Q: The target is a GIY-YIG nuclease family protein from Gammaproteobacteria.

Target sequence: MSDEWHLYVLHCADGRLYAGISTDPQRRLGEHAAGGQRAAKALRGKGPFAVVFTQLIGSRAEAQRAEYRFKQLTRPQKNKVIDQACFNWLDDA

Starting minibinder sequence: SLEEALREALRLLERARRRGMDFFIYADGDFIVRYEVRDGRPHAYVIIREGDRERVFPYELPEQ

Here is the predicted structure of the unmutated complex.
């Protein structure tokens, strides 16, 4: 459905964070784990990796906005989101 | 080694569980650890990929 989009974040072996959106984060993360053509290009050969954050956002447009805002965060801010297990993507503060 | 990968995956899984995550995956090539909560019950699996085949081993989680 149009309101089932999630934001998810992976921690990669090189220390980088990868953010993405999906209506089925368990399936999408399984595709990344498989490492084939369905895996994101940025993750190819980047193992090991682990999911460190997921959050239901809503519509595709809302999830795209949340993804964009997450990517704009500094690394300490991203770490805080992960540690608190909550991203307030609608807030300007 | 496989033993080192499992140890690291389980360490990260424990952190994910403490954060309250209902889903977790660790992937290192053909070695995968997957965790999910179904009907309020935790389930974990070690998955070994061999070409087009997957060998799936249920993993018993230690008490929290």

Every structure and binding outcome discussed here is a computational prediction, not a measurement.

How would the binder mutations Ile25Phe+Ile32Trp change the interaction with the target?

A: They are predicted to strengthen it, and this mutant becomes the current lead. On the binder's first strand, Phe25 keeps isoleucine's contact with target Leu29 and its backbone hydrogen bond to Val51, and also reaches Ala33. On the second strand, Ile32 only grazes target Ala33, whereas Trp32 lies across Gly30, Ala33 and Ala34. These small helix residues probably leave room for broad rings, though the credit can't be divided between the two mutations.

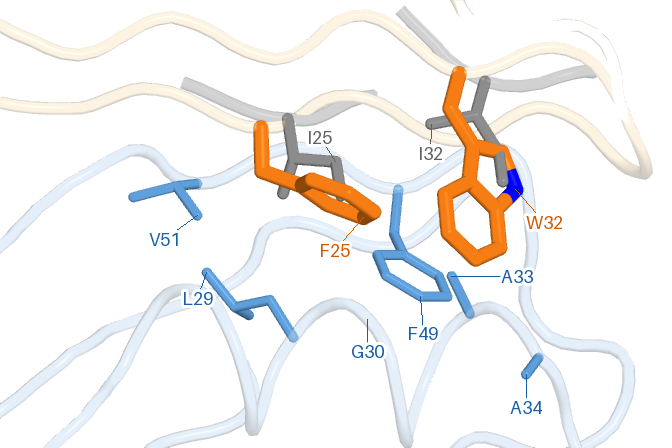
Ile25Phe+Ile32Trp beside target Leu29, Gly30, Ala33 and Ala34, with old side chains gray, new ones orange and target residues blue. Here and below, any dashes link polar atoms that lie close in one sampled model; only those that persist from model to model count as bonds in the text.

Q: I'm worried Phe25Ala might wreck binding. Should I be?

A: Yes, binding is predicted to worsen sharply. Alanine keeps the backbone hydrogen bond to target Val51 but can't reach Leu29 or Ala33, and the binder's Trp32 also loses target Ala33 and Ala34. The ring at position 25 seems to help seat the binder against the helix, which strand pairing alone doesn't achieve.

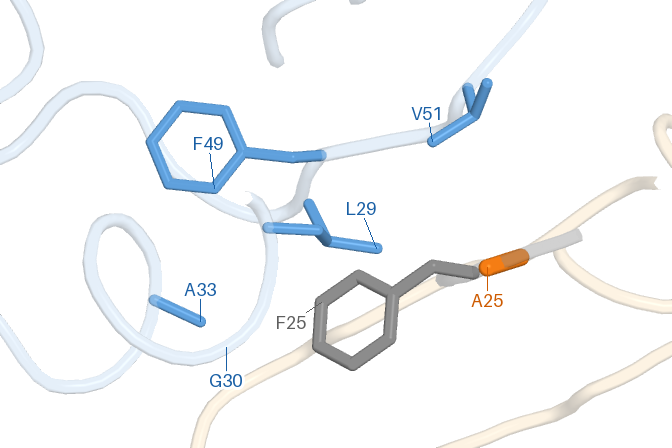
Phe25Ala with target Leu29, Ala33 and Val51.

Q: Could Asp28Pro weaken the interaction with the target?

A: Yes, it is expected to weaken it greatly. Asp28, on the binder's first strand, rests against target Pro48, while the mutant has no reliable placement from which to read contacts. Proline restricts the backbone and lacks an amide hydrogen, so it may distort the neighboring pairing between binder Ala27 and target Phe49.

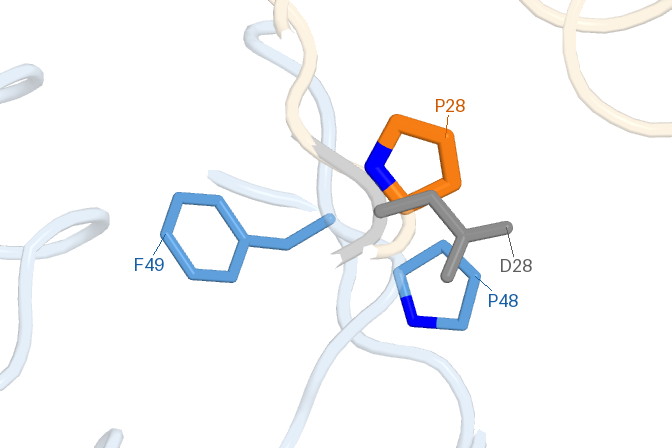
Asp28Pro laid onto the current lead's pose, with target Pro48 and Phe49.

Q: Evaluate the effect of Leu12Gln on the binder's affinity for the target.

A: There is no discernible effect on predicted affinity, so the current lead keeps Leu12. This position is on the binder's first helix, and both leucine and glutamine merely brush target Ala50. With so little contact, trading a hydrophobic side chain for a polar one of similar size apparently costs little.

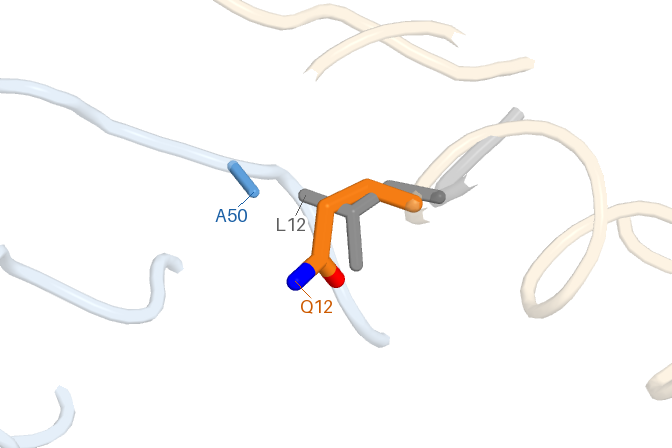
Leu12Gln next to target Ala50.

Q: Would Phe25Trp+Ala27Leu be a step backward for this binder?

A: Yes, modelled binding is far worse. In the current lead, Phe25 meets target Leu29 and Ala33, while Ala27 sits against target Phe49 and hydrogen bonds to its backbone. The mutant can't be positioned with confidence. Enlarging two side chains on the same face of the strand may overcrowd it, but either mutation could be responsible.

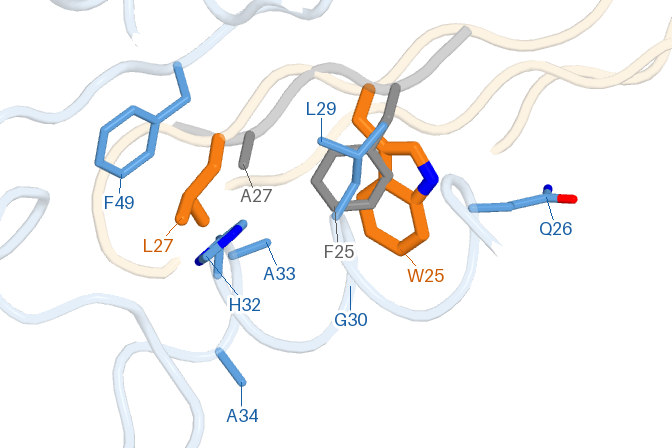
Phe25Trp+Ala27Leu among target Leu29, His32, Ala33 and Phe49.

Q: Does the Phe23Leu+Phe25Val mutant show enhanced affinity over the current lead?

A: No, its predicted affinity is much diminished. Phe23, on the binder's first strand, touches target Pro25, Gln26, Leu29, Val51 and Thr54, whereas leucine makes no lasting contact. Binder Val25 keeps target Leu29 and the backbone bond but loses Ala33, and binder Trp32 trades target Ala33 and Ala34 for Leu29. A new hydrogen bond from binder Arg34 to target Gln26 doesn't compensate. Together, the smaller side chains probably leave the interface underfilled.

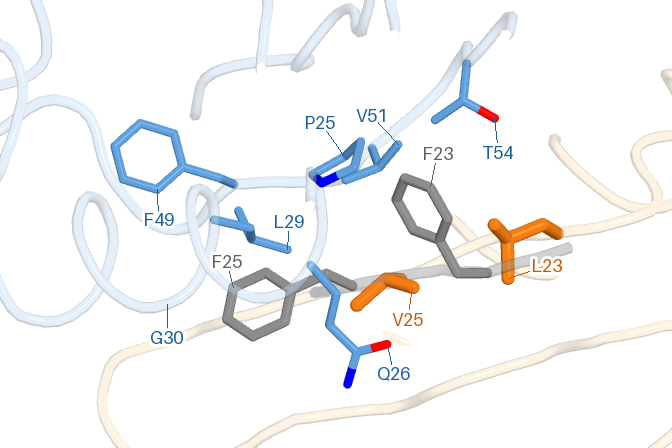
Phe23Leu+Phe25Val with target Pro25, Gln26, Leu29, Val51 and Thr54.

Q: How would Glu36Lys change the interaction with the target?

A: The prediction suggests it wouldn't change it, and Glu36 stays. On the binder's second strand, either side chain makes only glancing contact with target Gln26. Tolerance of a full charge reversal suggests a position at the margin of the interface.

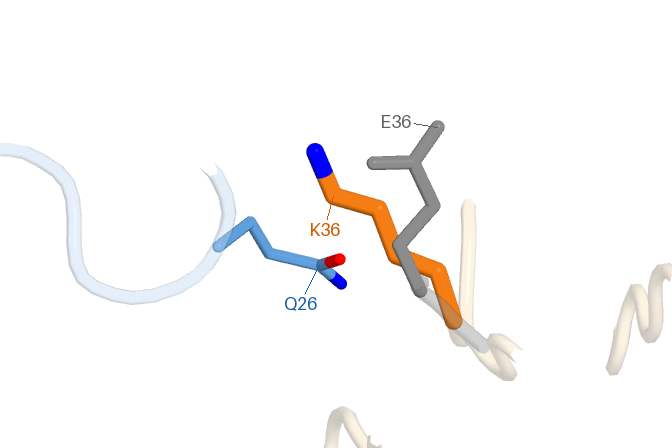
Glu36Lys near target Gln26.

Q: I'm worried Phe23Val+Arg34Asn might wreck binding. Is that justified?

A: Yes, binding is predicted to be much worse. The mutations remove the binder's Phe23 ring, which spans the target's helix and strand, and shorten its second-strand Arg34, which only skims target Gln26. No dependable bound arrangement emerges. Those earlier contacts make the lost ring the likelier cause, although the pair doesn't isolate it.

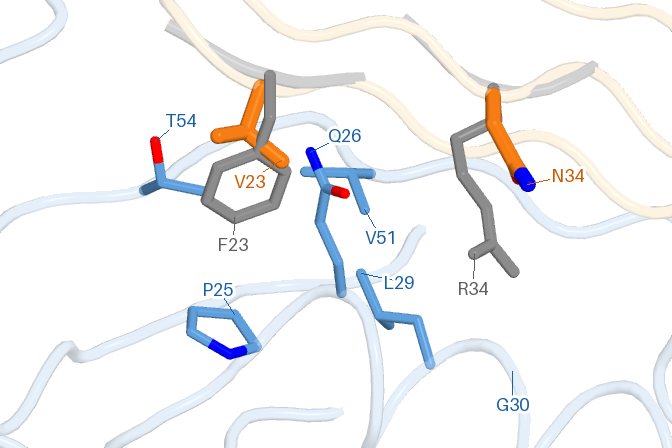
Phe23Val+Arg34Asn laid onto the current lead's pose, with target Pro25, Gln26, Leu29 and Thr54.

Q: Could Arg19Trp weaken the interaction?

A: Yes, the prediction has it weakening severely. Arg19, on the binder's first helix, forms a salt bridge with target Asp83. Tryptophan lies against target Ile82 and Asp83 but has no charge to offer. The added packing seems a poor substitute for a positive partner beside that carboxylate.

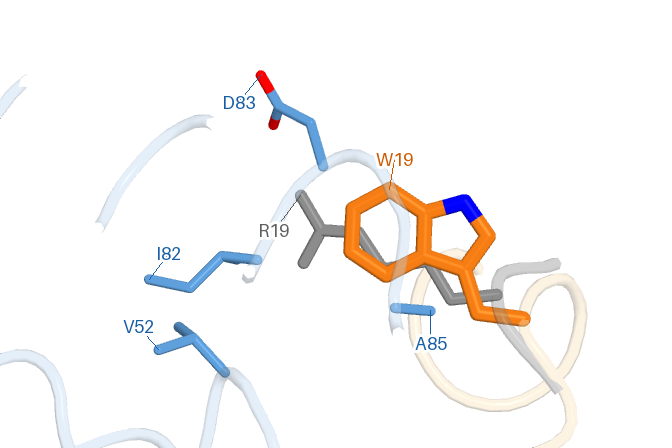
Arg19Trp beside target Ile82 and Asp83.

Q: Evaluate the effect of Met21Glu+Phe23Met on affinity.

A: Computed affinity drops steeply. Met21, in a binder loop, nestles against target Val51, Val52 and Phe53, next to the patch covered by binder Phe23. The mutant's placement is too uncertain to show new contacts. Glutamate would bring a charge to a hydrophobic stretch, and methionine would replace a rigid ring with a flexible chain. Either could hurt.

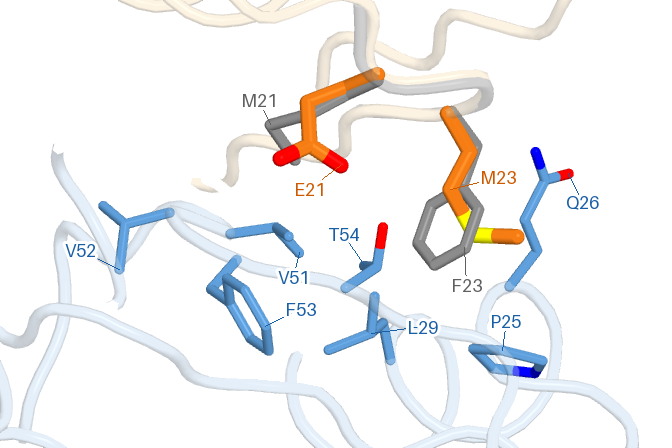
Met21Glu+Phe23Met laid onto the current lead's pose, with target Leu29, Val51, Val52 and Phe53.

Q: Would Trp32Ala be a step backward?

A: Yes, a large one in predicted binding. The binder's Trp32 covers target Gly30, Ala33 and Ala34, and with alanine there the binder finds no convincing position. This single mutation shows that the current lead depends on that side chain, plausibly because the flat indole covers a shallow surface that a methyl group cannot.

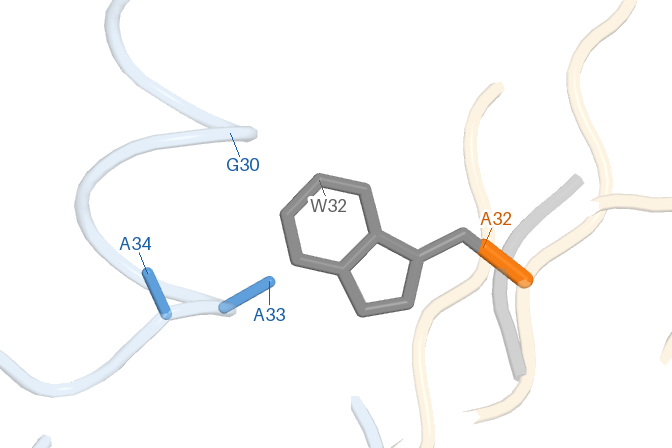
Trp32Ala opposite target Gly30, Ala33 and Ala34.

Q: Does the Leu12Phe mutant show enhanced affinity over the current lead?

A: Yes, predicted affinity is enhanced, and Phe12 joins Phe25 and Trp32 in the current lead. Where leucine hardly reaches target Ala50, phenylalanine settles against His11, Ala50 and Val52. Nearby, binder Phe24 gains contact with target Val51, and binder Tyr26 with target Ala50. The ring appears to close a gap between the binder's helix and the target's sheet that leucine and glutamine both leave open.

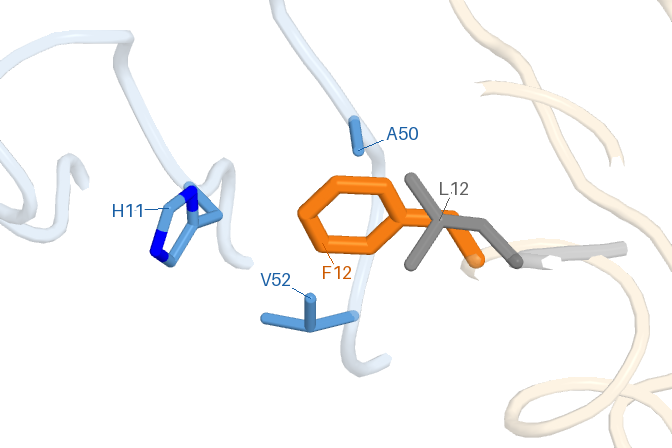
Leu12Phe with target His11, Ala50 and Val52.

Q: How would Phe25His+Tyr26Asp change the interaction?

A: It is expected to weaken it drastically. In the current lead, Phe25 contacts target Leu29, Gly30 and Ala33, while its strand neighbor Tyr26 covers target Pro48 and Ala50. The mutant gives no trustworthy complex. Both patches are nonpolar, so a polar ring and a carboxylate probably suit them poorly, though their separate effects are unknown.

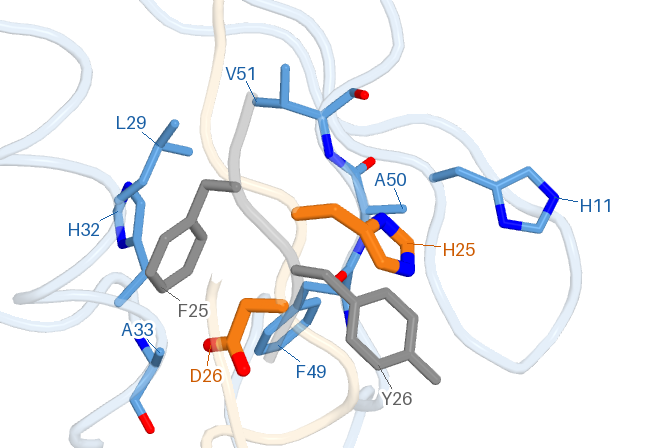
Phe25His+Tyr26Asp laid onto the current lead's pose, with target Leu29, Ala33 and Ala50.

Q: Should I worry that Phe24Ser might wreck binding?

A: Yes, predicted binding is far poorer. Phe24, on the binder's first strand, leans on target Val51. Serine instead hydrogen bonds to that residue's backbone, but binder Phe12 loses target His11 and Val52, and binder Phe23 loses target Pro25. The Phe24 ring may therefore brace its neighbors as well as touching the target itself.

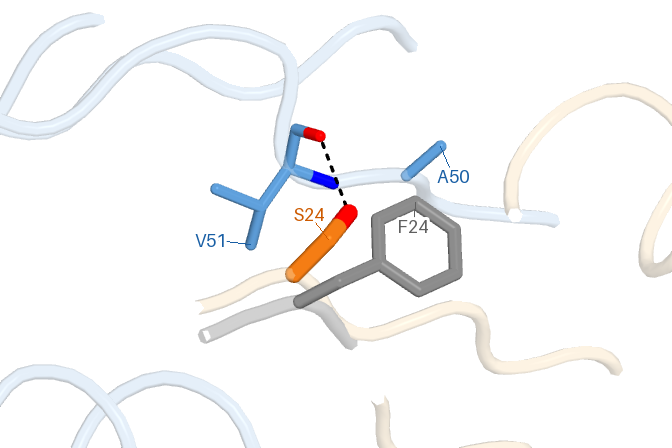
Phe24Ser beside target Ala50 and Val51.

Q: Could Phe25Tyr weaken the interaction with the target?

A: Yes, it is predicted to, though less than alanine does at this position. Tyrosine keeps target Leu29, Gly30 and the backbone bond to Val51, but touches Gln26 instead of Ala33. Accommodating the hydroxyl probably shifts the ring away from the nonpolar spot that phenylalanine fits.

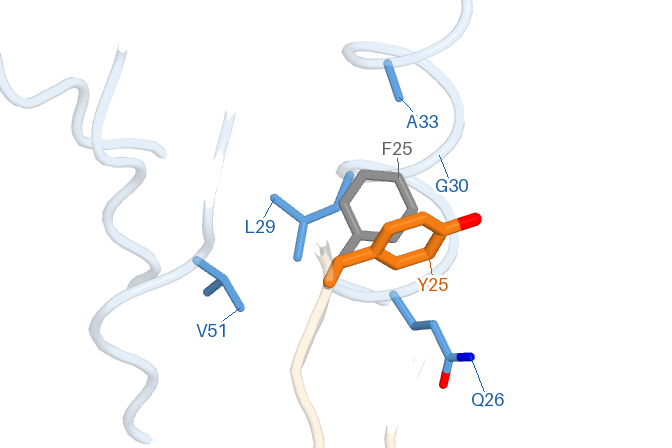
Phe25Tyr with target Gln26, Leu29, Gly30 and Ala33.

Q: Evaluate the effect of Phe23Trp on the binder's affinity.

A: Computed affinity increases, and Trp23 is carried into the current lead. Just before this mutation, binder Phe23 touches target Pro25, Gln26 and Thr54. Tryptophan keeps these and adds Leu29 and Val51. The larger ring seems to fill the space between the target's helix and strand more fully, which fits the poor showing of the double mutants with leucine, valine or methionine here.

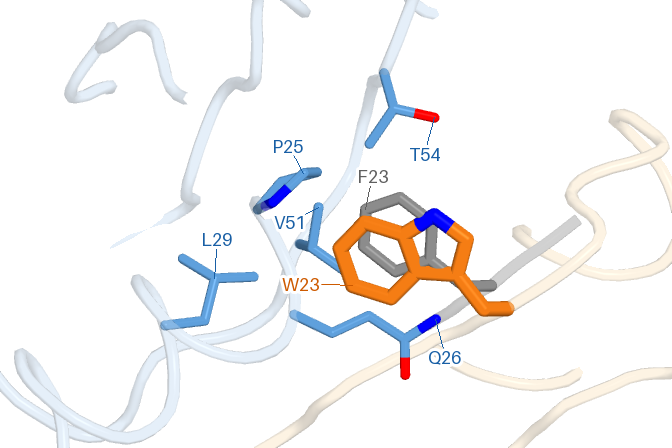
Phe23Trp among target Pro25, Gln26, Leu29, Val51 and Thr54.

Q: Would Phe24Ser be a step backward now that the binder carries Trp23?

A: Yes, modelled binding again worsens greatly. Phenylalanine's packing against target Ala50 and Val51 gives way to a hydrogen bond to the Val51 backbone. Binder Phe12 again loses target His11 and Val52, and binder Arg19 loses its hydrogen bond to the backbone of target Ile82. Binder Arg34 gains one to target Gln26, but neither that nor Trp23 appears to replace the missing ring's support.

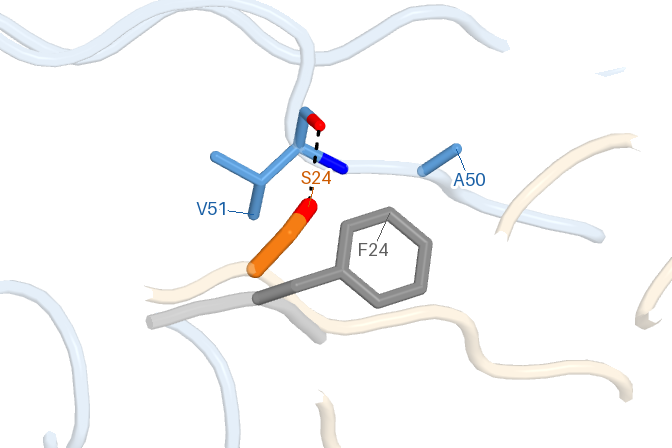
Phe24Ser in the Trp23 binder, with target Ala50 and Val51.

Q: Does the Phe12Trp+Tyr26Thr mutant show enhanced affinity over the current lead?

A: No, its expected affinity is far lower. Binder Phe12 and Tyr26 both touch target Ala50, and between them also cover His11, Pro48 and Val52. The mutant has no well-defined position on the target. Tryptophan may be too bulky, or threonine too short, and the pair can't tell us which.

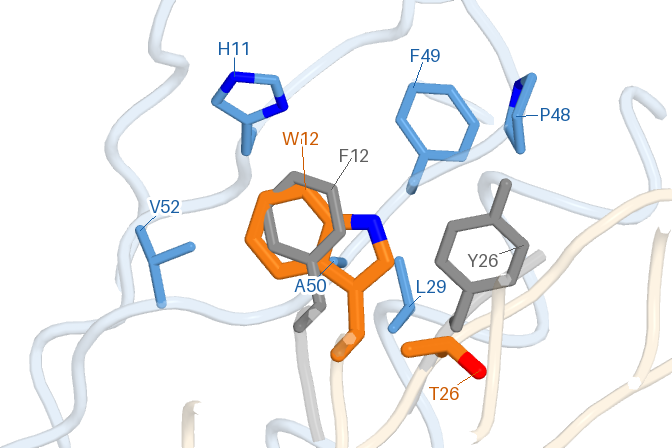
Phe12Trp+Tyr26Thr with target His11, Pro48, Ala50 and Val52.

Q: Which design comes out best overall?

A: The one carrying Leu12Phe+Phe23Trp+Ile25Phe+Ile32Trp. It is predicted to bind far better than the starting design, and its interface is modelled with confidence.

Final sequence: SLEEALREALRFLERARRRGMDWFFYADGDFWVRYEVRDGRPHAYVIIREGDRERVFPYELPEQ

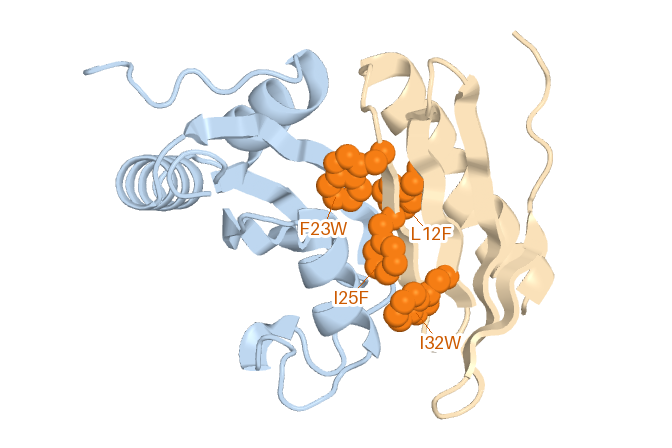
The whole final complex, with the target pale blue, the binder pale orange and the side chains that differ from the start as orange spheres.

Q: What does this target want from a binder?

A: The predictions favor a binder strand that pairs with the target's sheet and is surrounded by aromatic side chains. Binder positions 25 and 27 supply the backbone hydrogen bonds, to target Val51 and Phe49. Toward the target helix running from Pro25 to Ala34, the favored binder residues are tryptophan at 23, phenylalanine at 25 and tryptophan at 32. Position 25 is particular, since even an added hydroxyl lowers predicted binding.

Around target Ala50 and Val52, the predictions favor phenylalanine at binder position 12, apparently supported by another at 24. They also favor arginine at 19, opposite target Asp83. Binder Met21, Tyr26 and Ala27 make nonpolar contacts or backbone pairing that look worth keeping, though the evidence comes only from double mutants. Position 36 accepts either charge.

They disfavor shrinking the rings at binder positions 24, 25 or 32, putting proline at 28, and trading the salt bridge for bulk. Less certainly, they argue against charges on the nonpolar patches and against enlarging 25 and 27 together. Larger rings are favored where they extend the contact with the target while leaving the strand pairing and the salt bridge intact.